The binder covers a mostly hydrophobic stretch of β-strands on a Bacteroidota glyoxalase/bleomycin resistance protein/dioxygenase, along with neighbouring loops rich in aromatic residues. It is a 67-residue minibinder of three helices.

Target sequence: MKAIDIIMLPVKDRQQAKKFYLKLGFQIVLEAKDPHGEDWIQMGFPGHSTTISLAGFQGLICETEDIEKEIKQLKIDGIEVGKIDDTPWGRFAWLKDLDGNSVCLRQIVEKDFNTVF

Starting binder: SEEEEEERKLMIYMVFAMFDLLDWLKRNGPSKEKKEELAKKLVDYFREENEDLAEFFKEFLLKKVSQ

Here is the predicted structure of the unmutated complex.
């Protein structure tokens, strides 16, 4: 693995947490209501790709260069990994750590948006 | 529930797809009309997976590409 893309932070009150992180100097990257009326809030810093997501669960979304090779080694080491979810813009696989926290592996798929559709 | 977990995963995938498109548009600088076309195509792709989630991103993404 080579980077952490998103840190999912479990928070009790997403709007209060947003106000706290604004005081720390974080900036809003994305803020919207999901279809169930729940806030989707991502925060970070200009020039840096890692963000926090103010969520109801704890997890990490990590970048990998070769998701199949990574999964193969994890399985050899006795770690259970979910199936690969393939999309035109990335390949994803999910696992749980020993405490039930989510870990997602993401492989970026390079594409030309003029032709990917 | 499994249904809630699958929806959460799809939302995360759509967030990455949206930012990948926005980054690509910034690097390549196409016309406003092309930006809107590509944004609509991305929304249409996700509508095949989940209509409610696709509609959630439609308004946000189209607003972002118009800026």
């Amino acid at each position: 693995m080579k980077a952490i893309d998103i840190i999912m932070l479990p928070v009790k009150d997403r709007q209060q947490a947003k106000k706290f992180y604004l005081k720390l100097g974080f900036q809003i990257v994305l803020e919207a209501k999901d279809p169930h009326g729940e806030d989707w809030i991502q925060m970070g810093f200009p020039g840096h790709s890692t963000t926090i997501s103010l969520a109801g669960f704890q997890g990490l979304i990590c970048e990998t260069e070769d998701i199949e090779k990574e999964i193969k080694q994890l399985k050899i080491d006795g770690i259970e990994v979910g199936k690969i979810d393939d999309t035109p813009w990335g390949r994803f696989a999910w696992l749980k750590d020993l405490d039930g926290n989510s870990v997602c592996l993401r492989q970026i798929v390079e594409k030309d948006f003029n032709t990917v559709f | 529930s499994e249904e809630e977990e699958e929806e959460r995963k799809l939302m995360i995938y759509m967030v990455f797809a949206m930012f990948d498109l926005l980054d690509w548009l910034k690097r390549n600088g196409p016309s406003k009309e092309k930006k809107e076309e590509l944004a609509k195509k991305l929304v249409d792709y996700f509508r095949e997976e989940n209509e409610d989630l696709a509609e959630f991103f439609k308004e946000f993404l189209l607003k972002k590409v118009s800026q």

Binder helix 1 lies across the strands, helix 2 meets the target loops carrying W89 and F117, and helix 3 runs beside target residues L30 to P35. All structures and changes in binding here are computed predictions, unconfirmed by measurement.

## Step 1: Y45F

For Y45F, the predicted binding verdict is neutral. On helix 2, phenylalanine keeps the tyrosine's contacts with target P88 and W89 and also reaches F117, so the hydroxyl seems dispensable. The starting design remains the current lead.

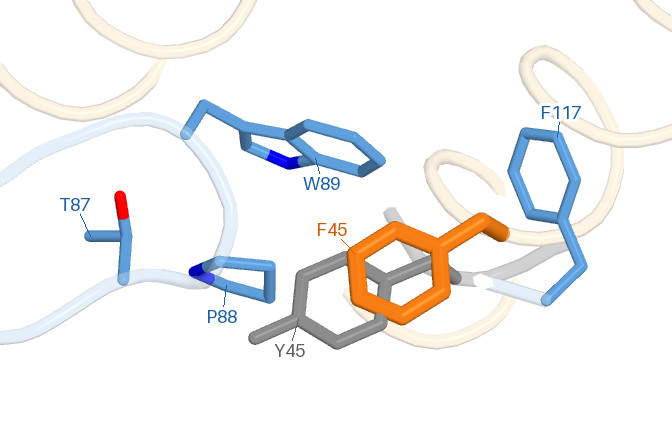
Y45F near target T87, P88, W89 and F117, with the old side chain gray, the new one orange and target residues blue. Here and below, any dashes link polar atoms that lie close in one sampled model; the text follows the consensus of the predictions, so the two can differ.

## Step 2: K41A+L42K

The model gives K41A+L42K severely impaired binding. Both helix 2 residues originally lie against target F117, and L42 also meets W89. The variant cannot be placed reliably on the target, so its contacts are unknown. A charge among those rings is a plausible problem, but the shortened side chain at 41 could contribute too. Neither mutation is kept.

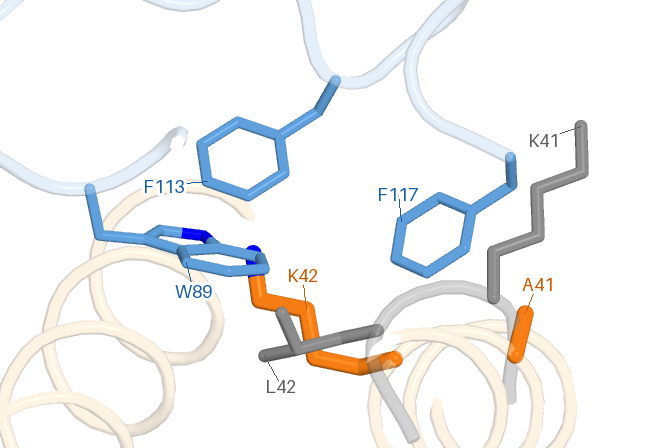
K41A+L42K with target W89, F113 and F117.

## Step 3: F60A

F60A is predicted to stabilize binding. The helix 3 phenylalanine rests on target L30, whereas alanine only grazes L30 and A32. Binder K64 gains a hydrogen bond to the backbone of target V29, which suggests that removing the ring lets the helix settle against the strand. This becomes the current lead.

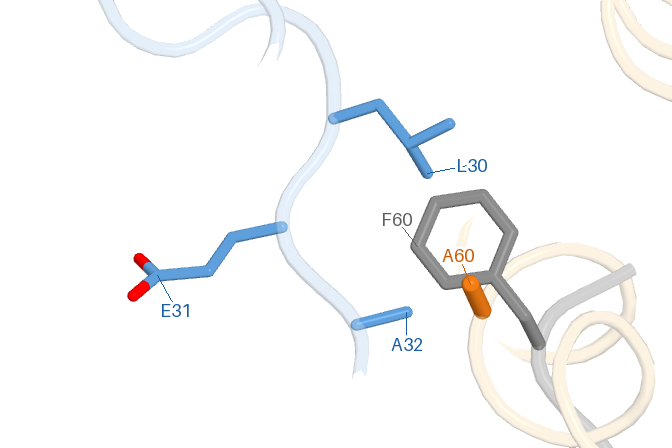
F60A beside target L30, E31 and A32.

## Step 4: A17G+M18I

With A17G+M18I introduced, predicted affinity rises. These helix 1 positions give up their packing against target W89 and L30, respectively, and retain only glancing contact. Meanwhile binder V15 and F19 engage target L30, and binder F57 reaches target A32. The benefit may come from reseating the neighbours, though neither mutation can be credited alone. Both join F60A in the current lead.

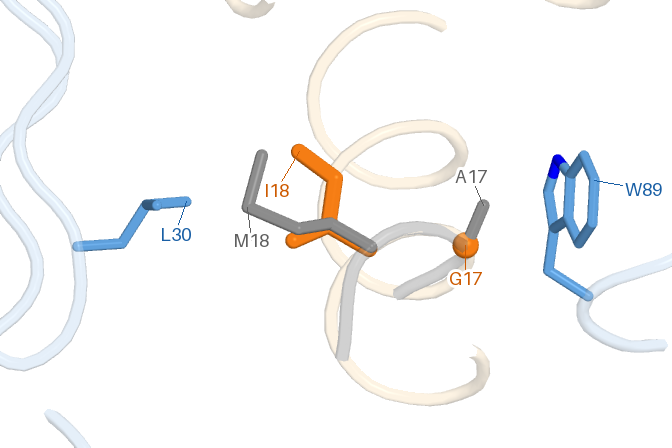
A17G+M18I with target L30 and W89.

## Step 5: L21I

For L21I, the predicted outcome is a loss of affinity. Either side chain on helix 1 meets target F113, so the contacts do not explain the drop. Isoleucine's β-branch may suit this helical site less well. L21 stays.

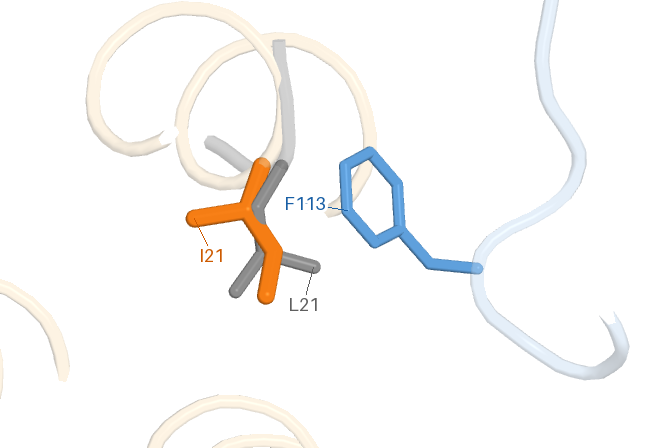
L21I next to target F113.

## Step 6: F16L+A60F

With F16L+A60F in place, the target is predicted to be engaged less well than by the current lead. Leucine at 16, on helix 1, keeps target I6, F92 and R106 but loses D5 and I61. The restored ring at 60 meets target L30 instead of A32, and binder F57 leaves target A32 and W40. Either mutation could be costly, and both are dropped.

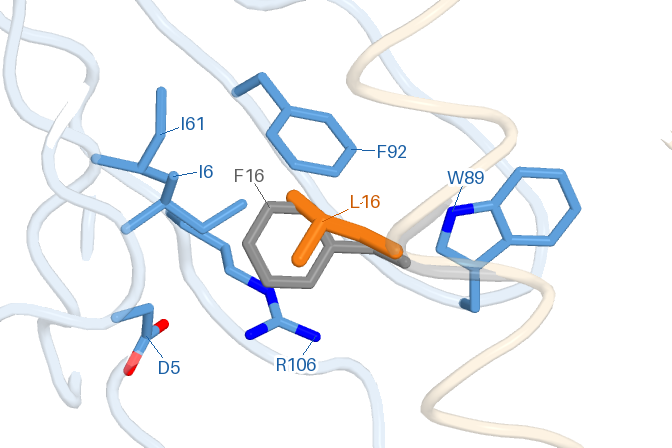
F16L among target D5, I6, I61, W89, F92 and R106.

## Step 7: Y13L

Looking at Y13L, the computed verdict is unfavorable. The helix 1 tyrosine hydrogen-bonds to target D85 and W94 while lying against T87 and F92. Leucine preserves the latter packing, but has no hydroxyl to offer. A new backbone hydrogen bond to target W89 apparently does not compensate, and Y13 stays.

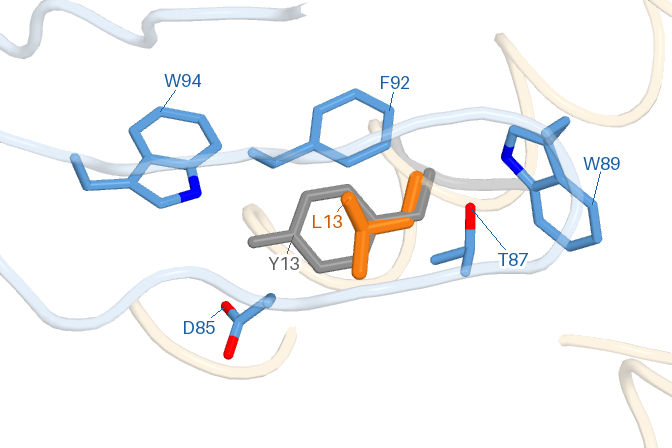
Y13L with target D85, T87, W89, F92 and W94.

## Step 8: V15L+K41W

The model returns greatly weakened binding for V15L+K41W. At 15, leucine keeps target W40 but trades L30 for Q42. At 41, tryptophan spreads beyond target F117 to W89, F113 and V116. Yet binder F19 loses target L30, L42 loses target F117, and D20 loses its salt bridge to target K111. Added bulk at either site may displace useful neighbours. The pair is discarded.

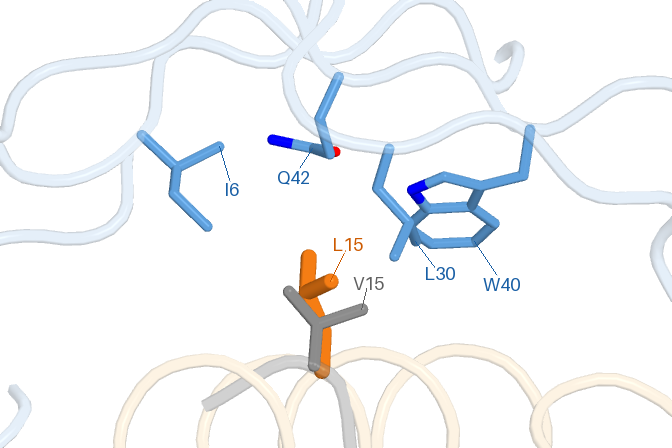
V15L beside target I6, L30, W40 and Q42.

## Step 9: W24F

W24F is predicted to be neutral for binding. The smaller ring on helix 1 loses target D112 but keeps F113 and N114, which seems sufficient. The current lead retains W24.

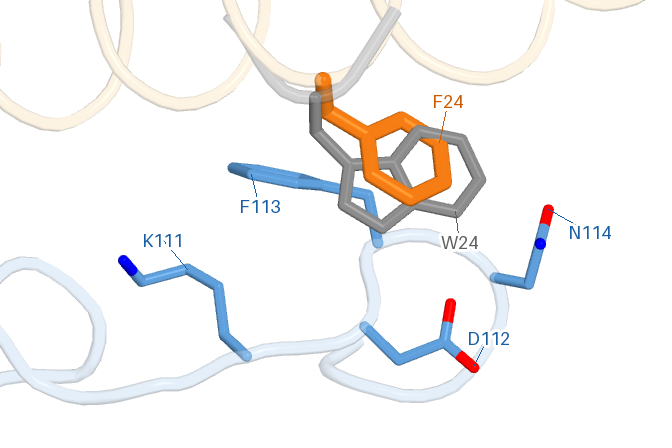
W24F near target K111, D112, F113 and N114.

## Step 10: F16L

With F16L introduced alone, predicted affinity falls. As in step 6, leucine holds on to target I6, F92 and R106 and loses D5 and I61. This mutation is therefore costly even without A60F, probably because it takes the broad phenyl ring to span this part of the sheet. F16 stays.

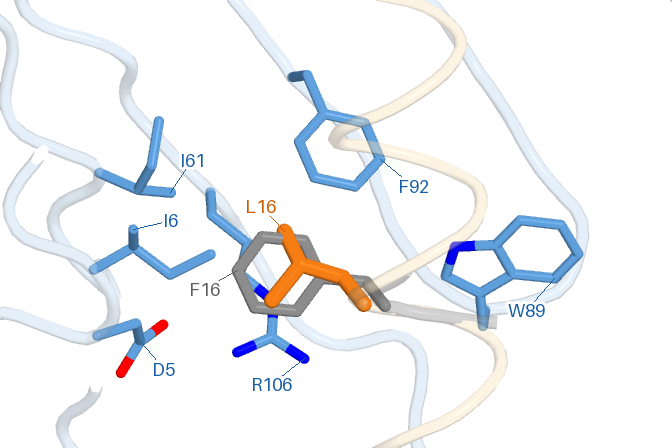
F16L with target D5, I6, I61, W89, F92 and R106.

## Step 11: L42Y

For L42Y, the prediction is a large loss of affinity. Tyrosine keeps leucine's contacts with target W89 and F117, adds F113 and hydrogen-bonds to W89. Elsewhere, however, binder E5 and D20 lose their salt bridges to target K96 and K111. The bulky, polar-tipped ring may shift the binder out of position. L42 stays.

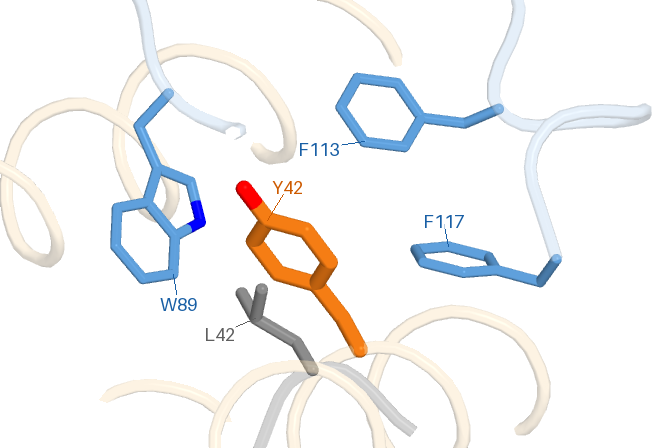
L42Y among target W89, F113 and F117.

## Step 12: D52E

With D52E in place, the target is predicted to be engaged about as well as by the current lead. Neither acid at this helix 3 position makes lasting contact with the target, so little change is unsurprising. D52 is retained.

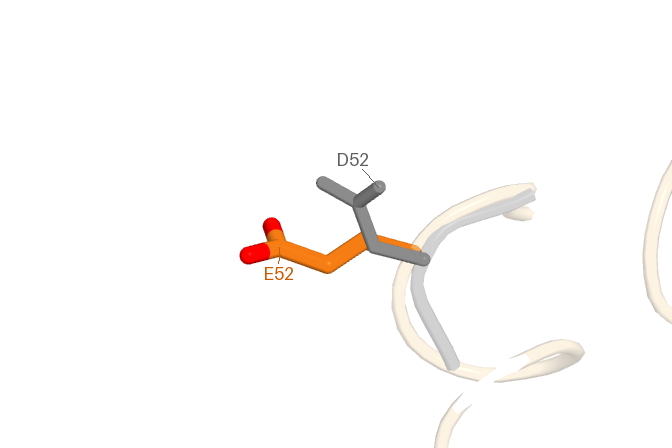
D52E, with no target residue close enough to be drawn.

## Step 13: I12V+F46S

For I12V+F46S, the computed verdict is strongly unfavorable. Valine on helix 1 keeps target W94 but exchanges I61 for W40. Serine on helix 2 scarcely reaches target W89, where the phenylalanine sits, and binder L42 loses W89 too. Both mutations remove hydrophobic surface, and their effects cannot be separated. Neither is kept.

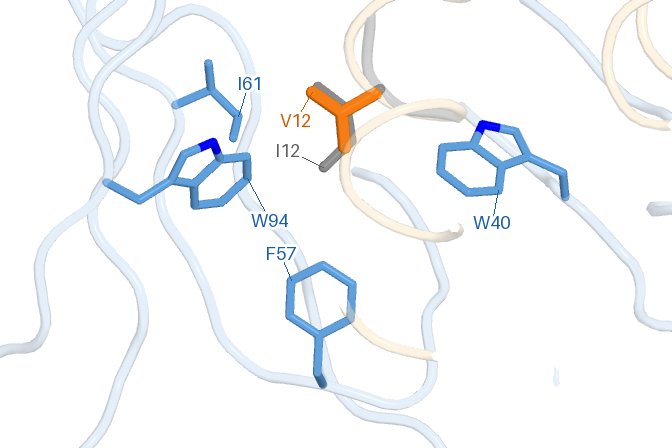
I12V near target W40, F57, I61 and W94.

## Step 14: D20N+L42M

The model shows essentially unaltered binding for D20N+L42M. Asparagine on helix 1 gives up the salt bridges to target R106 and K111, stays against F113 and hydrogen-bonds to the W89 backbone. Methionine keeps target W89 and F117 and adds F113, perhaps accommodated by its flexibility. The mutations may each be harmless or may offset each other. The current lead is unchanged.

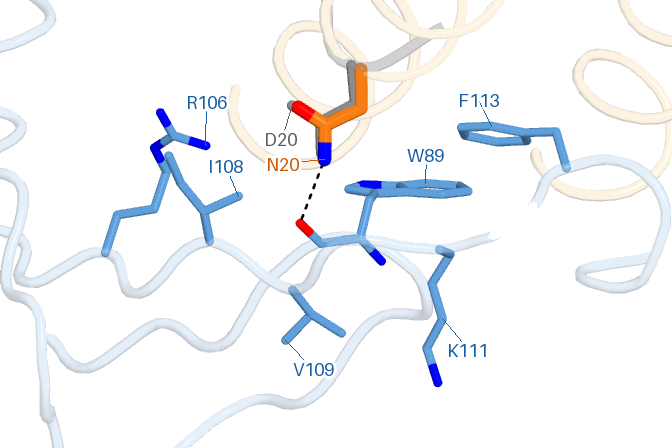
D20N with target W89, R106, I108, V109, K111 and F113.

## Step 15: L42F

L42F is predicted to destabilize binding. Phenylalanine meets target W89 and F117 just as leucine does, but the salt bridge from binder E5 to target K96 disappears, as it does with tyrosine. A rigid ring seems to fit poorly here, and tyrosine's larger penalty suggests that the hydroxyl adds to the problem. L42 stays.

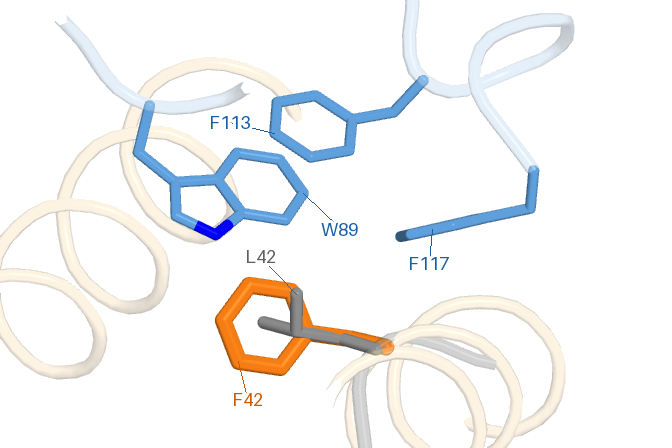
L42F beside target W89, F113 and F117.

## Step 16: M11F+A60L

With M11F+A60L introduced, predicted affinity falls sharply. Phenylalanine on helix 1 keeps target W40 and adds D34. Leucine at 60 meets target L30 instead of A32, while binder F56 loses target W40 and binder F57 loses target A32. This echoes step 6 and suggests that bulk at 60 holds helix 3 away, though M11F may share the blame. Both are dropped.

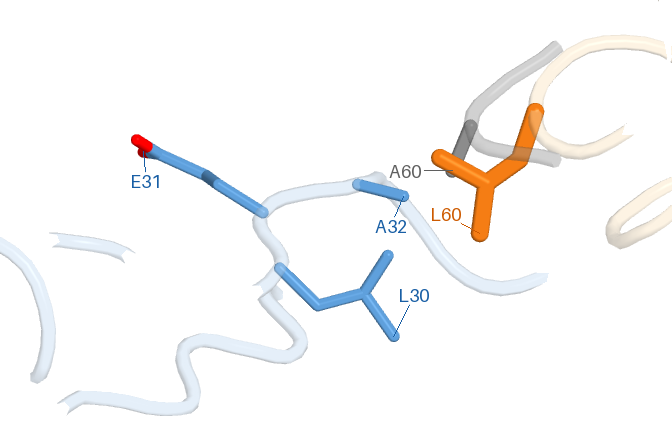
A60L next to target L30, E31 and A32.

## What the target wants

The best design comes from step 4 and carries A17G+M18I+F60A. It is predicted to bind far better than the starting design, with a confidently modelled interface.

Final binder: SEEEEEERKLMIYMVFGIFDLLDWLKRNGPSKEKKEELAKKLVDYFREENEDLAEFFKEALLKKVSQ

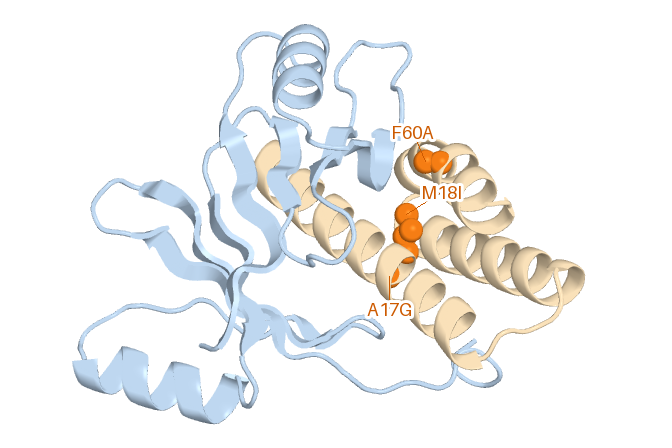
The final complex, with the target pale blue, the binder pale orange and side chains that differ from the start as orange spheres.

On helix 1, which carries most of the interface, the predictions favor phenylalanine at 16 across the target's strands, tyrosine at 13 for hydrogen bonds to target D85 and W94, and leucine over isoleucine at 21 against target F113. Either tryptophan or phenylalanine serves at 24. G17 and I18 are favored as a pair. M11, I12 and V15 are worth keeping, although each is only changed alongside another mutation.

On helix 2, the predictions favor a non-aromatic hydrophobic residue at 42 between target W89 and F117: leucine, or possibly methionine. Either tyrosine or phenylalanine works at 45, and K41 and F46 are best left alone on the evidence of paired mutations. On helix 3, they favor alanine at 60, with binder F56 and F57 against target A32 and W40, and K64 reaching the target V29 backbone.

The changes to avoid are rings at 42 and probably a charge there, bulk at 60, and leucine in place of the aromatics at 13 and 16. A larger side chain that touches more of this target can still lower predicted affinity, apparently by costing its neighbours their contacts.